Biochemist: A helix-borne tryptophan marks this site on a DUF2017 family protein from an Actinomycetes bacterium. We start from a 64-residue minibinder.

Target: MTDMRHGFTRDRRGVLWLRVEPVGVVVLNDLAQQLRDLVAPSVPDPSVEVDPLAALVGIEAHTPVSDDPAVQRLFPAAYRDDDDASADFRRFTERSLREGKLHRAEVVLGGLARLGAGEGRLSLTAEEAQAWLGTLNDLRLVLASRLGVDDDEGQWRERVASIPESQHLAMLYDWLTWLQDSLLEALTR

Starting binder: MKKEEVLEIFKELFKLFKPPNPHNPKEDYKEAFEQFIKHYGLSELSDEEFDELFEEAYKEVMGR

Structure prediction before any mutation:
């Protein structure tokens, strides 16, 4: 039985291509939107009423730490309990990382919109391929947090197997791992 | 949503997640498909309709 899953490939001319089944486009679009929302900076929405004085002076001196455990996997340095100087450095670094992850997720969402509009496949530049690689890695980290993935693969898979509500997440995690591997293989050919 | 469209969605889900094998029992796929249909609002099937279409797609993927 051949593996019929679509993924990343490189053609004879060296062009990187992506094909994803229609259901896969729907799933990736939902996951990438959730990731975008999770990593978005704490910046006031222009449509939300904000105290003009507070907005002017940057009243949010500290970016609120999300209660979502996935944020700790995405930004591990930001959750160390350090002195004030370290906190300032981590806040600056976290903002820069969030902006990078946000940009890469937006590139991925743009590609998914074209696939959803009926393009059968996407060609990718080197920069777009890097955005996909980073976003797939970020999605895997989020799912790993939801699943409780650790170094003992047999154990966490047994835990997940006993939770029917988590079966689809485990299968998504495995699919995203395979998809990322196809991209890495296409990049190294 | 028509039965043919749902059947194609189930076949796509099998393609997405790899064909069934001994390490992923049929019931695990069935549970995962239920969550996908529910979460993404892909279809409003009765339990009987879901089981019928799932079994048809599973049989086609397994070739038996």
């Amino acid at each position: 039985m051949t593996d019929m899953r679509h993924g990343f490939t490189r053609d004879r001319r060296g062009v990187l291509w992506l094909r994803v089944e229609p259901v896969g486009v729907v799933v990736l679009n939902d996951l990438a939107q959730q990731l975008r929302d999770l990593v978005a900076p704490s910046v006031p929405d222009p449509s939300v009423e904000v105290d003009p004085l507070a907005a002017l002076v940057g009243i949010e001196a500290h970016t609120p730490v999300s209660d979502d455990p996935a944020v700790q996997r995405l930004f591990p340095a930001a959750y160390r309990d350090d002195d004030d100087a370290s906190a300032d450095f981590r806040r600056f670094t976290e903002r820069s990382l969030r902006e990078g992850k946000l940009h890469r997720a937006e590139v991925v969402l743009g590609g998914l919109a074209r696939l959803g509009a009926g393009e059968g496949r996407l060609s990718l530049t080197a920069e777009e391929a890097q955005a996909w690689l980073g976003t797939l890695n970020d999605l895997r980290l989020v799912l790993a947090s939801r699943l409780g993935v650790d170094d003992d693969e047999g154990q966490w898979r047994e835990r997940v197997a006993s939770i029917p509500e988590s079966q689809h997440l485990a299968m998504l995690y495995d699919w995203l791992t395979w998809l990322q591997d196809s991209l890495l293989e296409a990049l190294t050919r | 949503m028509k039965k043919e469209e749902v059947l194609e969605i189930f076949k796509e889900l099998f393609k997405l997640f790899k064909p069934p094998n001994p390490h992923n029992p049929k019931e695990d796929y069935k549970e995962a498909f239920e969550q996908f249909i529910k979460h993404y609002g892909l279809s409003e099937l009765s339990d009987e309709e879901f089981d019928e279409l799932f079994e048809e797609a599973y049989k086609e993927v397994m070739g038996r």

Structural biologist: That tryptophan is the target's W175. All structures and binding outcomes here are computer predictions, not measurements. Each round is compared with the working design, the best so far, which changes only upon improvement.

Biochemist: What does F17M/F36I do to the binder?

Structural biologist: It is predicted to bind worse. F17, in helix 1, lies against the target's M171, L172 and W175; methionine keeps only M171. In helix 2, position 36 gives up the target's H168 and L172, and the pose shifts. Both rings probably supply useful nonpolar surface.

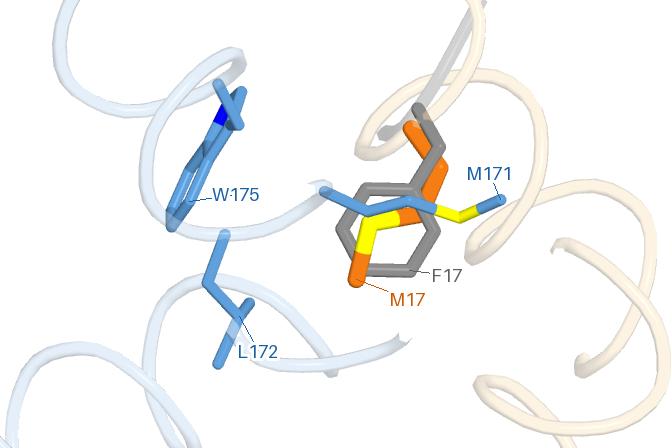
F17M beside target M171, L172 and W175, with the old side chain gray, the new orange and target residues blue. In every panel, a dashed line is a polar contact in that particular model; the text goes by what most predictions agree on, which may be fewer bonds.

Biochemist: And E12Q/L16E, in helix 1?

Structural biologist: The predicted effect is positive, giving a new working design. Q12 keeps the hydrogen bond to the target's V23 backbone while shedding a charge near its E21. E16, despite approaching that acid, hydrogen-bonds to the E21 backbone and W175, which leucine did not. Either replacement could be responsible.

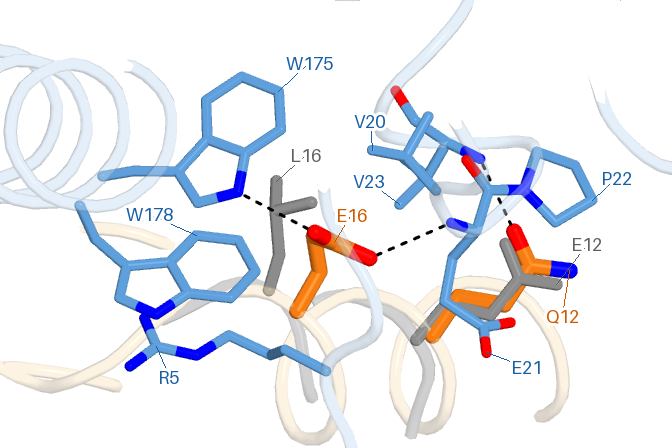
E12Q/L16E with target E21, V23 and W175.

Biochemist: What about Q12E/A32V?

Structural biologist: It underperforms in silico. E12 puts negative charge beside the target's E21, plausibly causing repulsion. In helix 2, V32 meets the same target residues as alanine: Q167, H168 and M171.

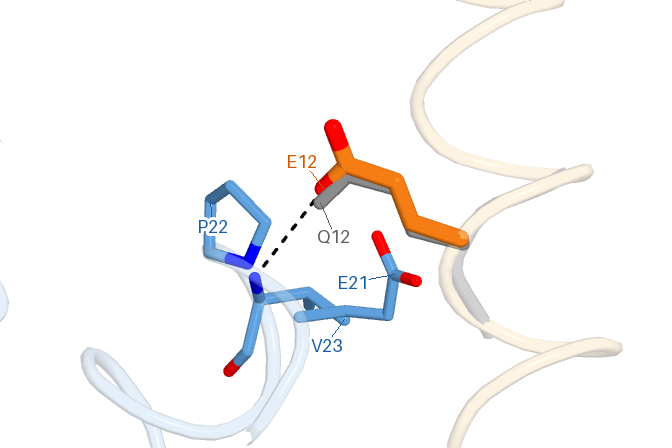
Q12E near target E21, P22 and V23.

Biochemist: A32S/M62F?

Structural biologist: Predicted binding is about the same. S32 retains only the target's M171, while position 62, in helix 3, touches the target's M1 either way.

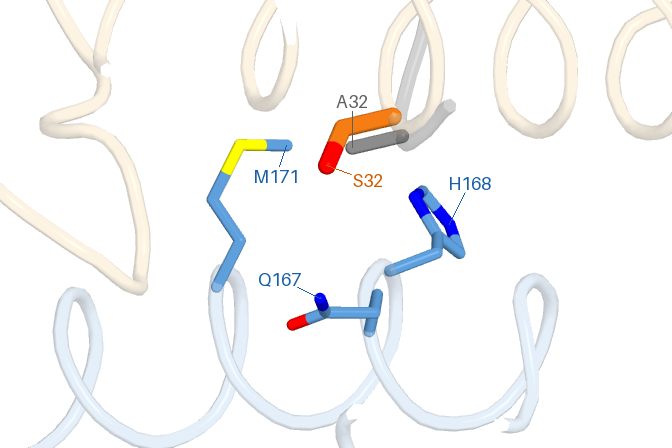
A32S with target Q167, H168 and M171.

Biochemist: How does F17A/D28M fare?

Structural biologist: It is predicted to bind far more weakly, with no reliable placement. D28 only grazed the target's Q167, so I suspect the loss of F17's ring from the hydrophobic patch.

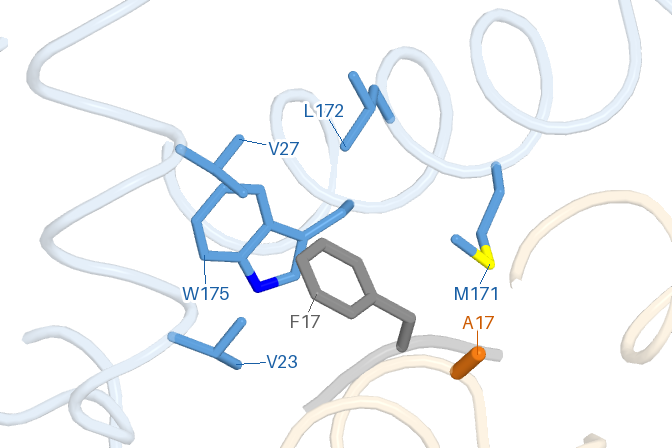
F17A, laid onto the earlier pose, with target M171, L172 and W175.

Biochemist: Next is K15R/Q35S.

Structural biologist: This is predicted to boost binding and becomes the working design. R15, in helix 1, forms a salt bridge with the target's E21, which lysine merely touched. In helix 2, Q35 rested against the target's E165 and H168; the shorter serine hydrogen-bonds to H168 and the backbone of P164 and E165. Both may contribute.

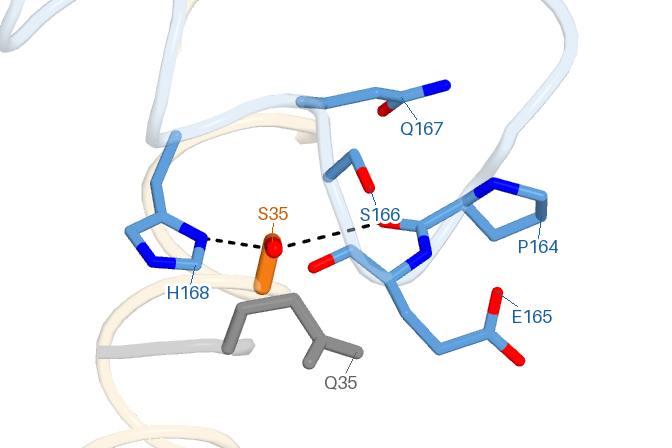
Q35S with target P164, E165 and H168.

Biochemist: And K18A, in the loop after helix 1?

Structural biologist: It outperforms in silico and is carried forward. Lysine sat against the target's R5, positive beside positive, and alanine probably relieves that repulsion. The binder's E16 gains a backbone hydrogen bond to R5, and F17 reaches the target's V23 and G24.

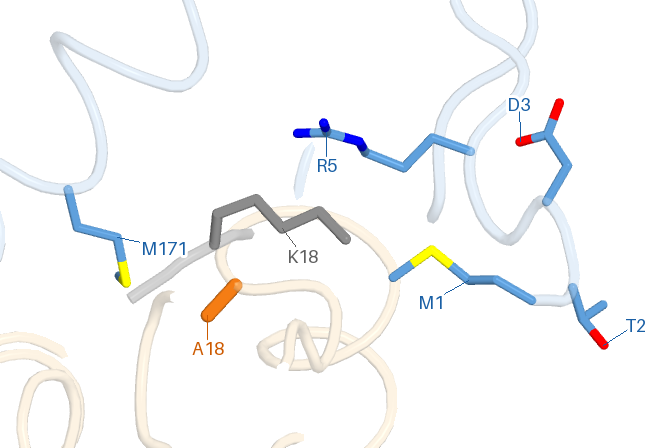
K18A with target R5 and M171.

Biochemist: What happens with E16W/P22D?

Structural biologist: The predicted effect is strongly negative. Tryptophan keeps the target's W175 but loses R5, V20 and E21. The pose shifts and F17 leaves the target's V23, G24 and V27, suggesting excess bulk. The binder's loop position 22 has no consistent contact either way.

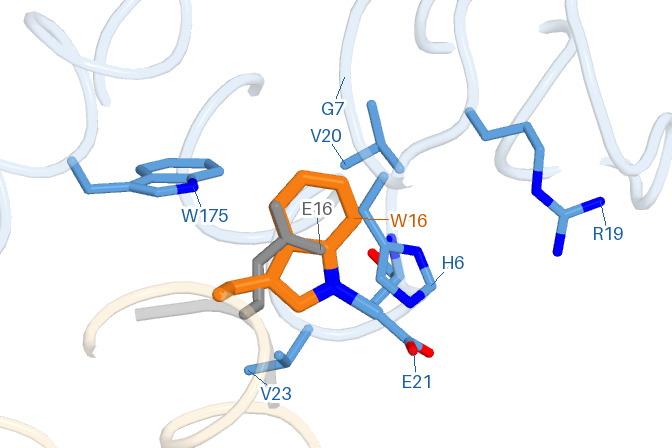
E16W with target V20, E21 and W175.

Biochemist: Y29V/S35Q, both in helix 2?

Structural biologist: The pair is predicted to bind much worse. Valine loses tyrosine's contact with the target's M171. Glutamine stays near the target's P164, E165 and H168 but lacks serine's hydrogen bonds. Either loss could matter.

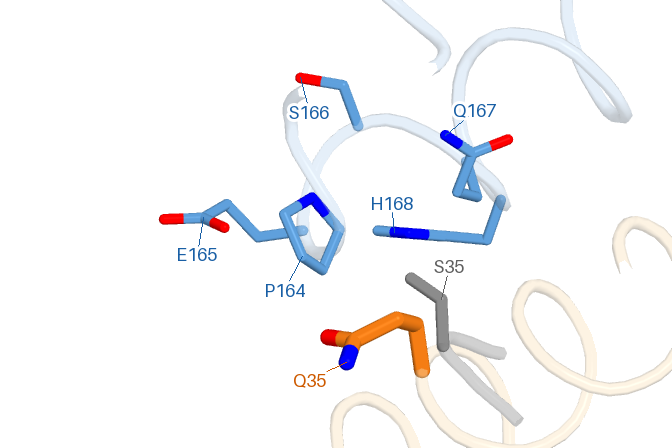
S35Q with target P164, E165 and H168.

Biochemist: And F33V/V61I?

Structural biologist: It underperforms badly in silico. Position 61, in helix 3, touches the target's M4 before and after, whereas valine at 33, in helix 2, no longer reaches its M171. Losing that ring seems the likelier cause.

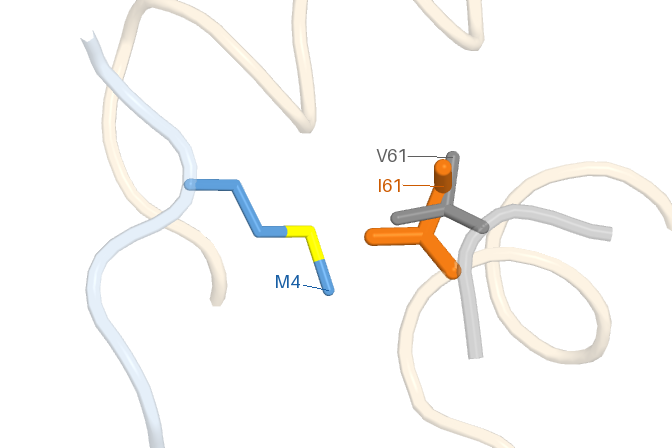
V61I beside target M4.

Biochemist: What does A32M/S35N give?

Structural biologist: It is predicted to diminish binding sharply. N35 still hydrogen-bonds to the target's H168, but not to the nearby backbone. M32 trades the target's Q167 for H168, and the pose shifts. Larger side chains may crowd this corner.

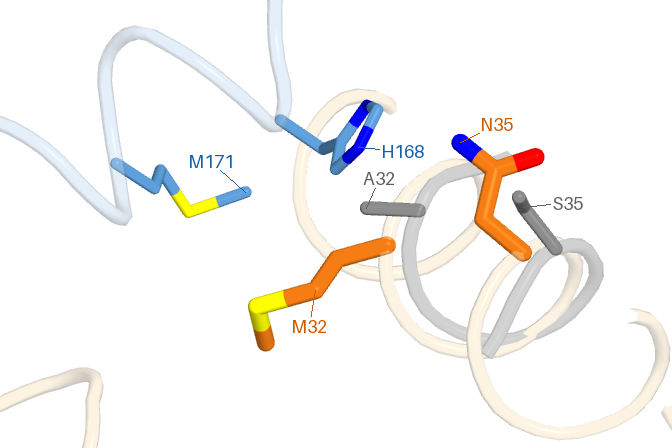
A32M/S35N with target H168 and M171, the old binder laid onto the new pose.

Biochemist: What about E16L alone?

Structural biologist: Predicted binding is essentially unchanged, so E16 stays. Leucine gives up the hydrogen bonds but contacts the target's V23, G24 and W175 in a shifted pose, perhaps compensating with nonpolar packing. That hints that E12Q mattered in round two, although the background differs.

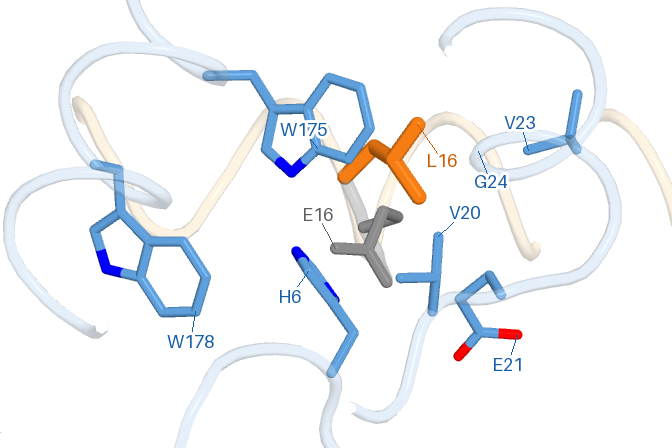
E16L with target V23, G24 and W175.

Biochemist: N21I/S35Q?

Structural biologist: It is predicted to bind far more weakly. I21, in the binder's loop, gains the target's M171, but Q35 again lacks serine's hydrogen bonds. That recurring loss implicates position 35, though it never changes alone.

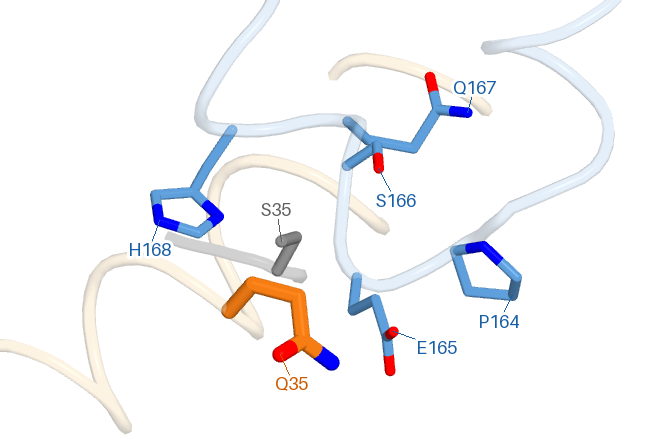
S35Q beside target E165 and H168.

Biochemist: And L13M, in helix 1?

Structural biologist: The predicted effect is neutral. Both side chains rest on the target's V23, and they are similarly sized and hydrophobic.

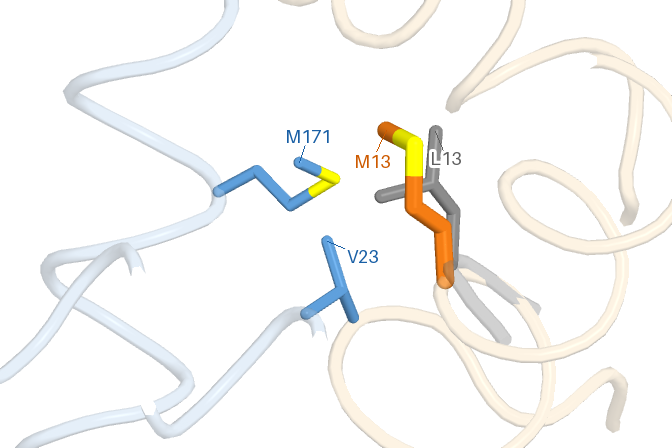
L13M with target V23 and M171.

Biochemist: How about E16L/F36I?

Structural biologist: This is predicted to bind worse. L16 again swaps hydrogen bonds for packing as the pose shifts, while I36 keeps the target's H168 but loses V23 and V27. Since E16L alone is neutral, F36I is the likely cause.

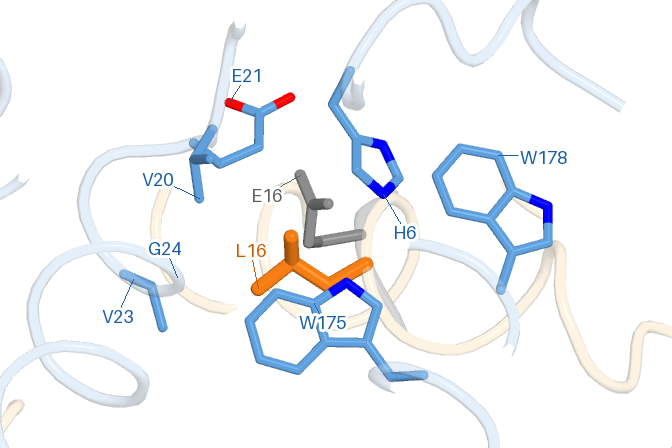
E16L near target E21, V23 and W175.

Biochemist: And Y29L/F36L?

Structural biologist: It performs comparably in silico. L29 only brushes the target's M171, so tyrosine's contact there seems dispensable. L36 loses the target's V23 but keeps V27 and H168 and adds L172. Leucine's shape may fit better than isoleucine's, which branches close to the backbone.

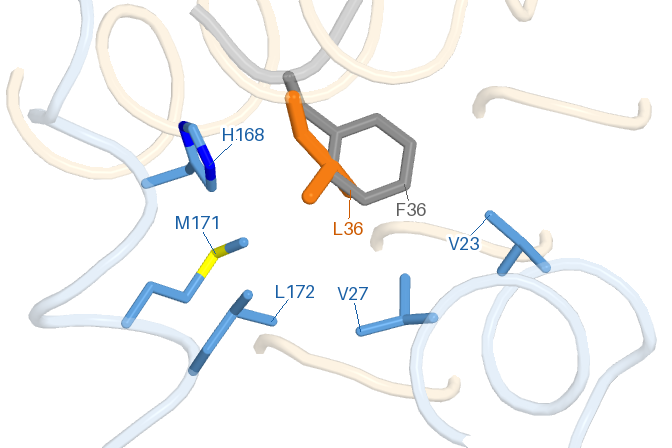
F36L with target V27, H168 and L172.

Biochemist: What does R15E/F36N do?

Structural biologist: The predicted effect is severely negative, and no dependable pose emerges. E15 replaces the salt-bridge partner of the target's E21 with a like charge, while N36 offers a polar amide where a ring met the target's V23 and V27. Either could be damaging.

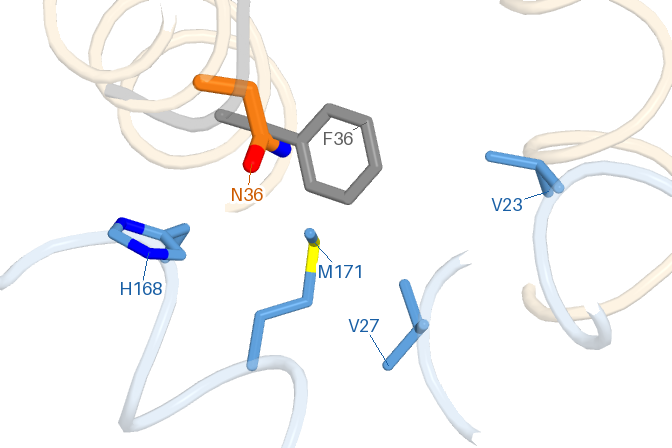
F36N, laid onto the earlier pose, with target V23, V27 and H168.

Biochemist: Which design comes out best overall?

Structural biologist: The one from round seven, carrying E12Q/K15R/L16E/K18A/Q35S. It is predicted to bind far more tightly than the start, with a confidently modelled interface.

Final binder: MKKEEVLEIFKQLFREFAPPNPHNPKEDYKEAFESFIKHYGLSELSDEEFDELFEEAYKEVMGR

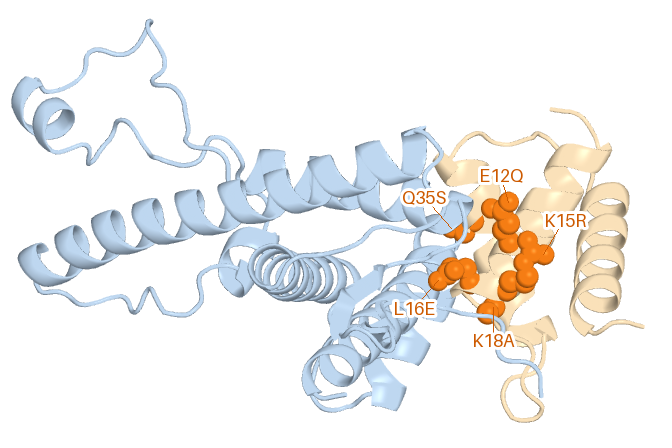
The final complex, target pale blue and binder pale orange, with side chains that differ from the start as orange spheres.

Biochemist: So what does this target want from a binder?

Structural biologist: The predictions favor a hydrophobic center: F17 against the target's V23, V27, M171, L172 and W175, F33 on its M171, and phenylalanine or leucine at binder position 36. Around that, they favor neutral Q12 and positive R15 near the target's E21, and a small S35 hydrogen-bonding to its H168 and the P164 and E165 backbone. Binder position 16 accepts glutamate or leucine, 13 leucine or methionine, and 32 alanine or serine.

They disfavor lysine at 18 beside the target's R5, the clearest single-replacement result. From paired replacements, and so less certainly, they argue against acids at 12 and 15, smaller residues at 17 and 33, isoleucine or asparagine at 36, tryptophan at 16, and larger side chains at 32 and 35.